The starting design was an antibody Fv modelled against the sulfurtransferase TusA from Pseudomonadota. It sat across an arginine-rich helix and the neighbouring loops and strands.

Target sequence: MTDTPLPVPAGDIAVADTWDAGDMGCGALVSRLRRRLRAMPGQVLYMVTRDAGAPEDIPAWCRMTRNELLRYDAQAHGFWIRSRLDW

Starting design: VH: EVQLVQSGAEVKKPGESLKISCKGSGYTSKKARLAWVRQMPGKGLEWMGMIYLSVGITRYSPSFQGQVTISADKSITTAYLQWSSLKASDTAMYYCARIEDPEEDYFEYWGQGTLVTVSS VL: DIVMTQTPLSSPVTLGQPASISCRSSQSLSDHFGEIYLSWLQQRPGQPPRLLIYKGSDRASGVPDRFSGSGAGTDFTLKISRVEAEDVGVYYCMQVRHLPYTFGGGTKVEIK

In silico complex, binder last:
Amino acid sequence: MTDTPLPVPAGDIAVADTWDAGDMGCGALVSRLRRRLRAMPGQVLYMVTRDAGAPEDIPAWCRMTRNELLRYDAQAHGFWIRSRLDW
Amino acid sequence: EVQLVQSGAEVKKPGESLKISCKGSGYTSKKARLAWVRQMPGKGLEWMGMIYLSVGITRYSPSFQGQVTISADKSITTAYLQWSSLKASDTAMYYCARIEDPEEDYFEYWGQGTLVTVSS
Amino acid sequence: DIVMTQTPLSSPVTLGQPASISCRSSQSLSDHFGEIYLSWLQQRPGQPPRLLIYKGSDRASGVPDRFSGSGAGTDFTLKISRVEAEDVGVYYCMQVRHLPYTFGGGTKVEIK
């Protein structure tokens, strides 16, 4: 997918990287999310996804995998995720 | 195509400091990870540690924690492996290896090696 | 640490014949999505390591199709279907699932 930086909605959270995940389905989405977070331990990824299940699935995935969901913006379809330290 | 070029061979005495380098060219991702690997004479490969170039975070093998420092310059094109006080047991070939794609977990690119000889 | 055990230590092979190298890990190198965190490296005499196989079975760029990797979980195999003179060297498996990353002890392939 594209590495083109995304505009990040205004806020106090320092973002190390951005990712436009498009509309890929939940399985592919979390598989790639895990891989990206594994490459940036302790840092915040801003991810946009149009997958309809993401508002429920991403928070649950973060809890299950010990990654931290810092913020969700429904209008931007954006998620701020801090990668865990111990991959 | 990414290429990794390491600094030249070193002959040192115990107690001296040393910093060797690994310079990359042809970069396609600023999110690369770079590892250092030791090969003692006649022996196998040992992973020493890795730097996450975009964020500057390092992770060391327990066997090398506190023994060496891995770093990179601000341009993230050159990574370093550094000893504050060399021992004779540091005599080995040292390789850098690089994961270019942030979504992958394989070291596709390897440097040519830097031979470090430490003798009294 | 994940311990990687390679067999055999040495594999003398007649030119043109197959070779098979085994690698076993102390913990699974497969995740719940089926991804495999096992690579194979070749080190020819006097040369740096070269990536041959990643993800258990995928050939790296420029690697001839006589090299194949297989396996999952804790048991992996590298096969060379027809050994050529240029295949002489030491072969290592490497796990990249959990830090610290670790290598097998190596298998020396020689022409007899």
């Amino acid at each position: 997918m594209t590495d083109t930086p995304l505009p990040v909605p205004a806020g106090d959270i320092a973002v190390a990287d951005t990712w436009d995940a498009g509309d890929m389905g939940c399985g592919a989405l979390v598989s790639r999310l895990r891989r990206r977070l594994r490459a940036m331990p302790g840092q915040v990824l801003y991810m946009v996804t149009r997958d309809a299940g993401a508002p429920e699935d991403i928070p649950a995935w973060c809890r299950m995998t010990r990654n931290e969901l810092l913020r969700y913006d429904a209008q931007a379809h954006g998620f701020w995720i801090r990668s865990r330290l111990d991959w | 195509e990414v290429q990794l070029v390491q600094s030249g061979a070193e002959v040192k005495k115990p107690g001296e400091s040393l910093k060797i380098s690994c310079k990359g060219s042809g970069y396609t991702s600023k999110k690369a990870r770079l590892a250092w690997v030791r090969q003692m004479p006649g022996k196998g490969l040992e992973w020493m540690g890795m730097i996450y170039l975009s964020v500057g975070i390092t992770r060391y093998s327990p066997s090398f924690q506190g023994q060496v420092t891995i770093s990179a310059d601000k341009s993230i094109t050159t990574a370093y492996l550094q000893w504050s006080s060399l021992k004779a047991s540091d005599t080995a070939m040292y390789y850098c290896a690089r994961i270019e794609d942030p979504e992958e977990d394989y070291f596709e690119y390897w440097g040519q090696g830097t031979l470090v000889t430490v003798s009294s | 640490d994940i311990v990687m055990t390679q067999t055999p230590l040495s594999s003398p092979v007649t030119l043109g014949q197959p070779a098979s190298i085994s690698c076993r890990s102390s913990q699974s190198l497969s995740d719940h999505f089926g991804e495999i965190y096992l690579s194979w490296l070749q080190q020819r005499p006097g040369q740096p390591p070269r990536l041959l196989i990643y993800k258990g079975s995928d050939r790296a760029s420029g690697v001839p199709d006589r090299f194949s990797g297989s396996g999952a979980g804790t048991d992996f195999t590298l096969k060379i279907s027809r050994v050529e003179a240029e295949d002489v060297g030491v072969y290592y498996c490497m796990q990249v699932r959990h830090l610290p990353y670790t290598f097998g002890g190596g298998t020396k392939v020689e022409i007899k």

All structures and binding effects here were computed, and none was tested by experiment. Numbering is sequential along each chain, with binder residues marked heavy or light and unmarked residues belonging to the target.

Acidic side chains met the helix: heavy E103 paired with R32 and R36, heavy D105 with R38, light D31 with R34, and light E35 with R35. Nearby, heavy R33 and heavy Y52 rested against A39.

Round 1 combined heavy Y52R and heavy E103D. The tyrosine had lain against A39 and P41, while the glutamate had formed salt bridges with R32 and R36 and a backbone hydrogen bond to R35. The predicted effect was to reduce binding relative to the start, which remained the current lead. The variant could not be placed reliably on the target, and neither mutation could be singled out.

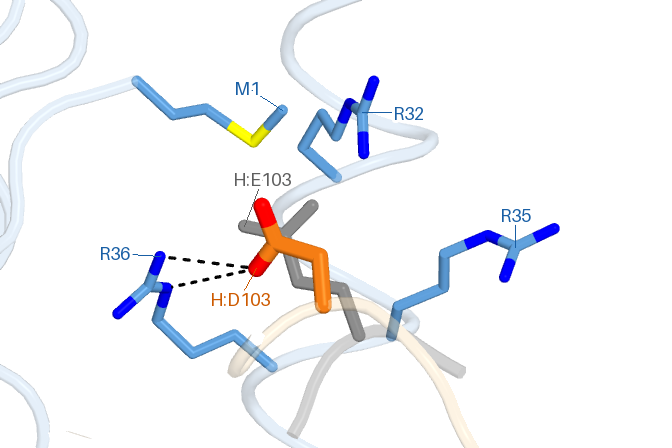
Heavy E103D, with the old side chain in gray, the new one in orange, and target M1, R32, R35 and R36 in blue. Here and below, any dashes link polar atoms that lie close in one sampled model; the text goes by what most predictions agree on, which may be fewer bonds.

Round 2 made heavy V55S, at a CDR-H2 valine that touched Q43. In the model, this rendered the binder stickier toward the target, and the variant became the current lead. Serine kept the contact, and a small polar group probably suited the glutamine's amide better than a branched hydrocarbon did. The gain came despite heavy R33 now lying near the like-charged R38.

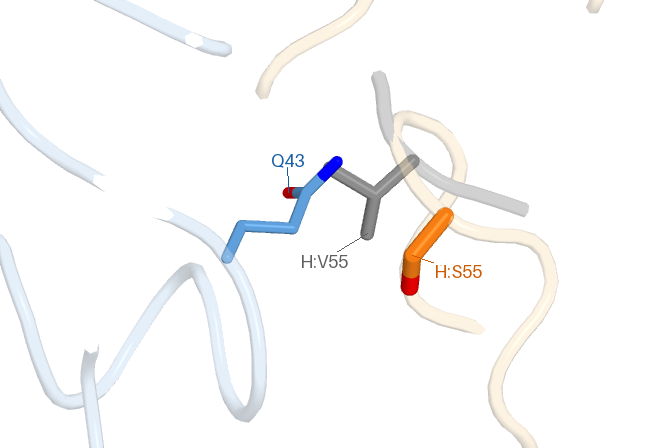
Heavy V55S beside target Q43.

Round 3 tried heavy R33W, replacing the arginine that rested on A39 close to R38. Once it was introduced, the computed interaction weakened greatly, and the mutation was dropped. No dependable binding geometry emerged. Tryptophan removed a possible charge repulsion, but its rigid rings may not have fitted where the flexible arginine did.

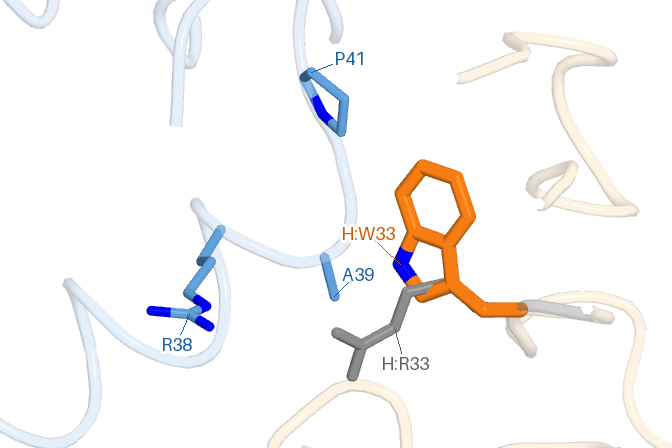
Heavy R33W, overlaid on the earlier design's pose, with target R38, A39 and P41.

Round 4 paired heavy Y52R with heavy S54T. The tyrosine had covered A39 and P41, and the serine had hydrogen-bonded to Q43. With both mutations, the binder was expected to bind far less avidly, so neither was kept. Its position on the target was uncertain. Putting a charge against two nonpolar residues was a plausible cost, although the threonine may also have contributed.

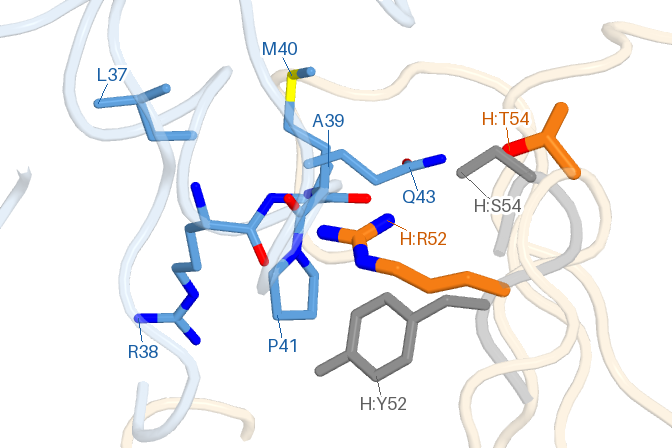
Heavy Y52R and heavy S54T, overlaid on the earlier design's pose, with target L37 through P41 and Q43.

Round 5 introduced heavy I57P, where isoleucine had only grazed P41 and L85. The mutation severely undermined the modelled interaction and was set aside. Proline settled against Q43, heavy R33 was no longer close to R38, and heavy E103 lost its backbone hydrogen bond to R35. Because proline restricts the backbone and lacks an amide hydrogen, it may have reshaped CDR-H2 and shifted how the binder sat.

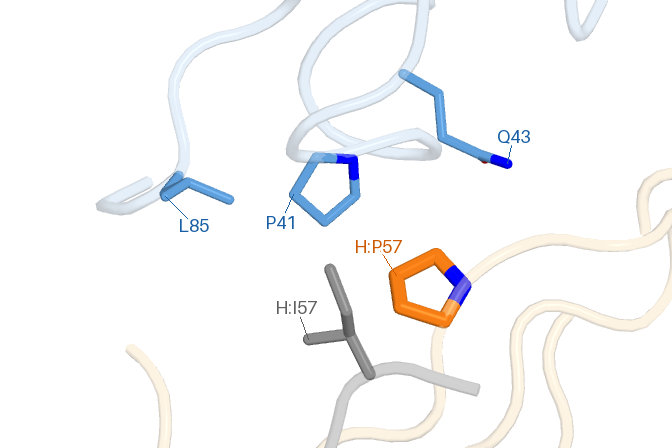
Heavy I57P with target P41, Q43 and L85.

Round 6 joined heavy Y52L to light F33D. The tyrosine had contacted A39 and P41, and the phenylalanine V30 and S31. Their predicted effect was to reduce binding sharply, leaving the current lead unchanged. With two aromatic rings removed together and no trustworthy complex to inspect, this round alone could not locate the cause.

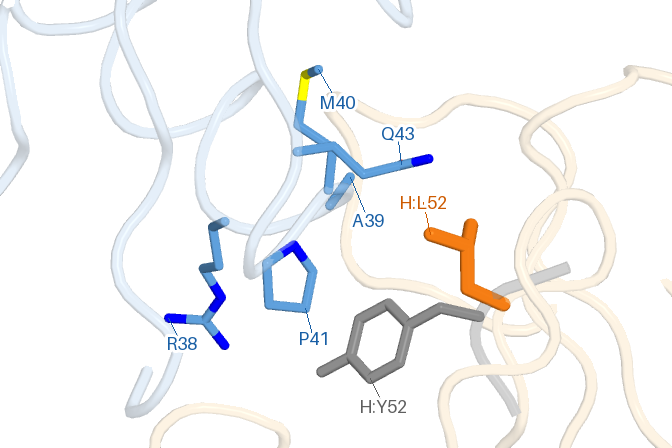
Heavy Y52L, overlaid on the earlier design's pose, with target R38 through P41 and Q43.

Round 7 changed neighbours in CDR-H3 through heavy P102M and heavy E103Q. The proline had brushed R35, R36 and A39, while the glutamate had touched M1, paired with R32 and R36, and made a backbone hydrogen bond to R35. The pair rendered the binder much less sticky in the model and was discarded. No clear placement was found. Lost charge, a loosened loop, or both could have been responsible.

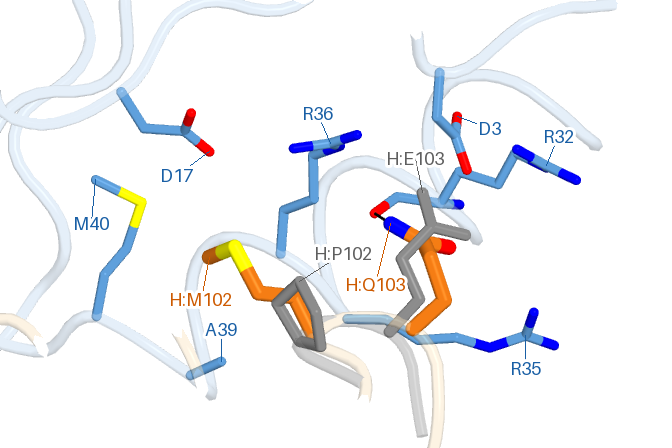
Heavy P102M and heavy E103Q among target residues including R32, R35, R36 and A39.

Round 8 tested light F33D alone, again replacing the ring that lay against V30 and S31. Once it was introduced, the predicted interaction strengthened, and this variant became the current lead. Aspartate formed a salt bridge with R34, and heavy R33 no longer sat near R38. An acid apparently suited this basic surface better than a hydrophobic ring. The result also pointed to heavy Y52L as the likely liability in round 6.

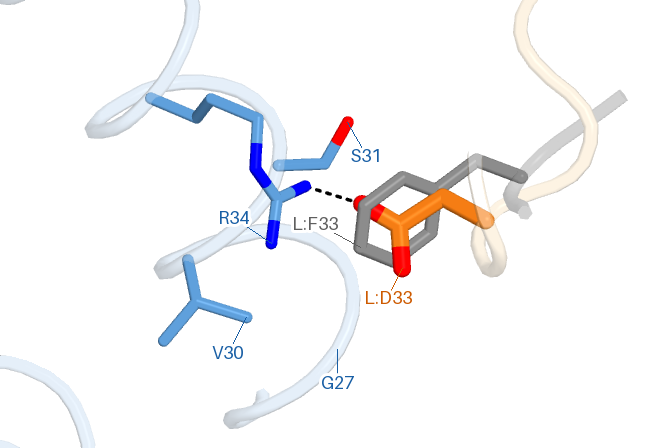
Light F33D with target G27, V30, S31 and R34.

Round 9 combined heavy R33H and heavy R59F. The first arginine had leaned on A39, and the second had hydrogen-bonded to the backbone of L85. With these mutations, the binder was expected to bind much less avidly, and both arginines were retained. The modelling gave no reliable arrangement. A phenylalanine side chain could not have supplied that hydrogen bond, but its share of the loss was unknown.

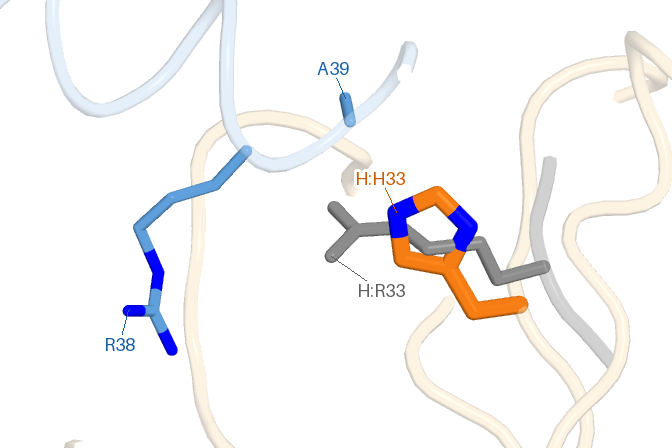
Heavy R33H beside target R38 and A39.

Round 10 made heavy K31T and light L99R. The lysine had formed a salt bridge with D17 while sitting near the like-charged R36, and the leucine had scarcely reached W87. Together the mutations reinforced the computed interaction, and both entered the current lead. Threonine nestled against D17, A39 and M40, arginine hydrogen-bonded to the backbone of W87, and heavy I57 closed onto P41. These contacts and the relief of repulsion presumably outweighed the losses, which included the bridges from light D31 and light D33 to R34 and the backbone bond from heavy E103 to R35. Neither mutation could be credited separately.

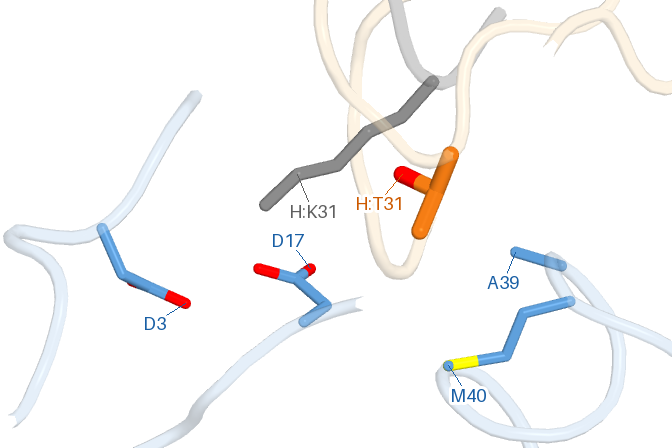
Heavy K31T with target D3, D17, A39 and M40.

Round 11 placed heavy T31P and heavy R33P in CDR-H1. The threonine had touched D17, A39 and M40, and the arginine A39. The predicted effect was to reduce binding greatly, so the current lead stood. No convincing complex was obtained, perhaps because two closely spaced prolines distorted the loop.

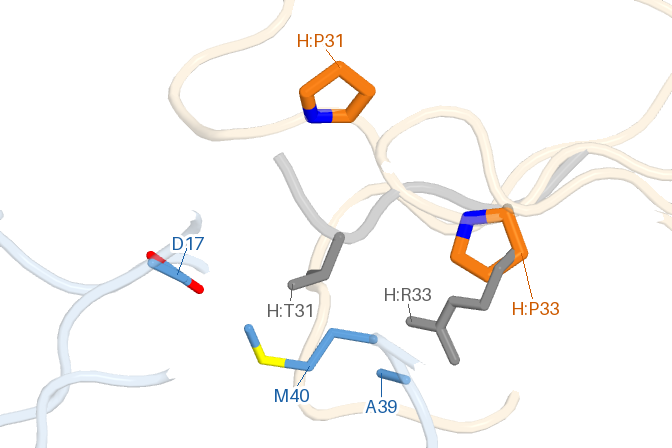
Heavy T31P and heavy R33P, overlaid on the earlier design's pose, with target D17, A39 and M40.

Round 12 tried heavy D101I, where aspartate had hydrogen-bonded to the backbone of M1. This rendered the modelled binder less sticky and was not carried forward. Isoleucine made only glancing contact with M1, and its side chain's inability to accept a hydrogen bond probably explained the decline.

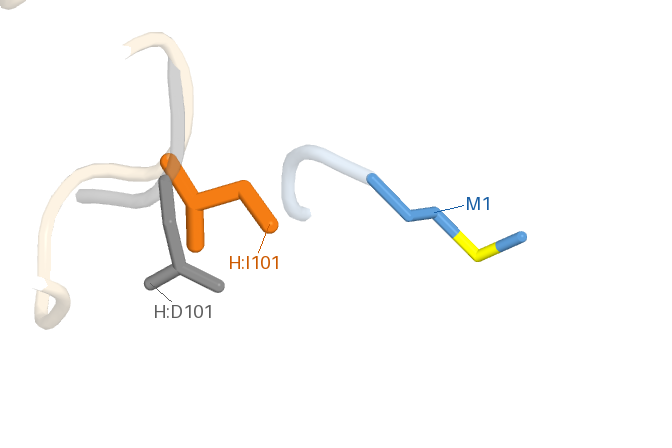
Heavy D101I beside target M1.

Round 13 examined heavy E103D alone. In the current lead, the glutamate lay along R32 and R36 and formed salt bridges with both and with R35. Once aspartate was introduced, the predicted interaction weakened greatly, so glutamate stayed. Aspartate still paired with R32 and R36, but it lost the packing against R32 and traded the R35 salt bridge for a backbone hydrogen bond. Elsewhere, light K55 approached the like-charged R35 and light D33 lost a hydrogen bond to S31, although light V96 gained a backbone bond to R38. Since the charge was unchanged, the reach of one extra methylene appeared to matter.

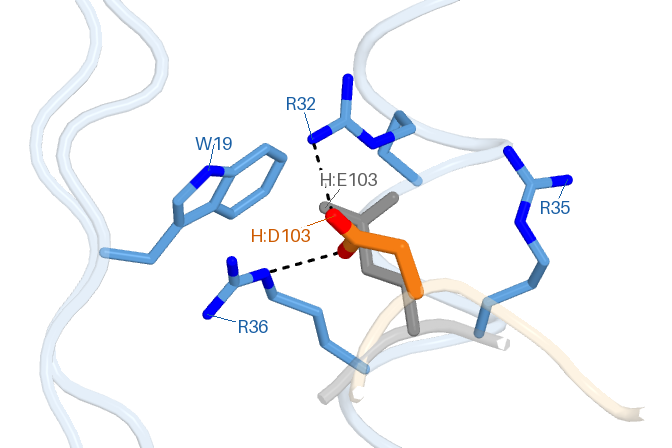
Heavy E103D with target W19, R32, R35 and R36.

Round 14 paired heavy R59V with heavy E103M. The arginine had bonded to the L85 backbone, and the glutamate had engaged R32, R35 and R36. With this pair, the binder was expected to bind far less avidly, and neither mutation was adopted. Its placement was unresolved. Both replacements removed charged groups, so lost polar contacts at either site may have mattered.

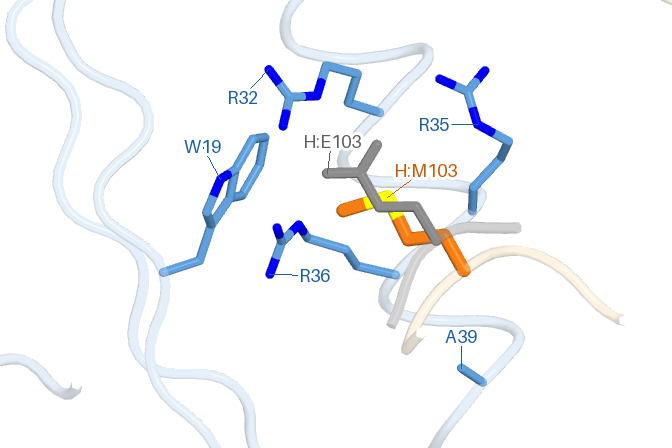
Heavy E103M, overlaid on the earlier design's pose, with target W19, R32, R35, R36 and A39.

Round 15 made heavy D105P, at the aspartate that paired with R38. The mutation undermined the computed interaction and was left out. Proline made no consistent contact with the target, suggesting that the missing salt bridge was the cost, possibly along with altered loop geometry.

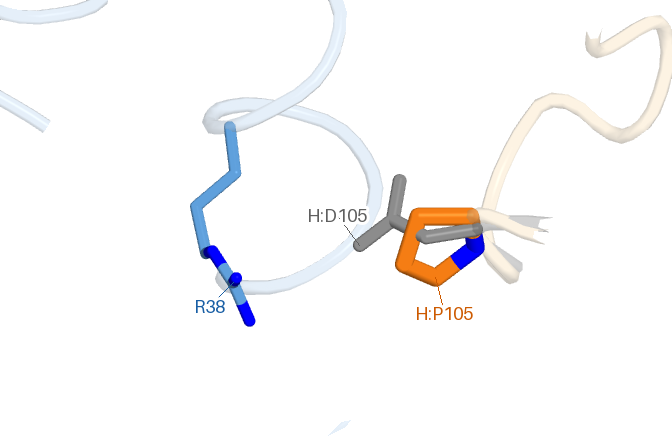
Heavy D105P beside target R38.

The best design overall was therefore that of round 10, carrying heavy K31T, heavy V55S, light F33D and light L99R. It was predicted to bind far better than the start, through a confidently modelled interface.

Final design: VH: EVQLVQSGAEVKKPGESLKISCKGSGYTSKTARLAWVRQMPGKGLEWMGMIYLSSGITRYSPSFQGQVTISADKSITTAYLQWSSLKASDTAMYYCARIEDPEEDYFEYWGQGTLVTVSS VL: DIVMTQTPLSSPVTLGQPASISCRSSQSLSDHDGEIYLSWLQQRPGQPPRLLIYKGSDRASGVPDRFSGSGAGTDFTLKISRVEAEDVGVYYCMQVRHRPYTFGGGTKVEIK

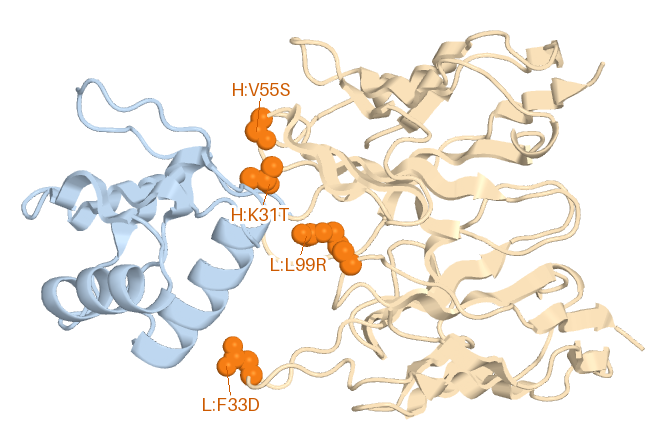
The whole final complex, with the target in pale blue, the binder in pale orange, and side chains that differ from the start as orange spheres.

Against TusA, the predictions favored acidic side chains facing the arginine-rich helix. Heavy E103 needed its full length to engage R32, R35 and R36, while heavy D105 held R38, and heavy E104 and light E35 also paired with R35. At light position 33, aspartate was preferred to phenylalanine.

Around A39 and P41, the models favored keeping aromatic heavy Y52 and flexible heavy R33, though the tyrosine was only ever changed alongside another residue. Small polar side chains suited Q43, as at heavy S54 and heavy S55. Heavy D101, heavy R59 and light R99 supplied hydrogen bonds to the backbone near the target's termini, with light R99 and the compact heavy T31 supported only as a pair. The predictions argued against shortening or neutralizing the CDR-H3 acids that were tested, putting a bulky ring at heavy position 33, or introducing proline into the heavy-chain binding loops.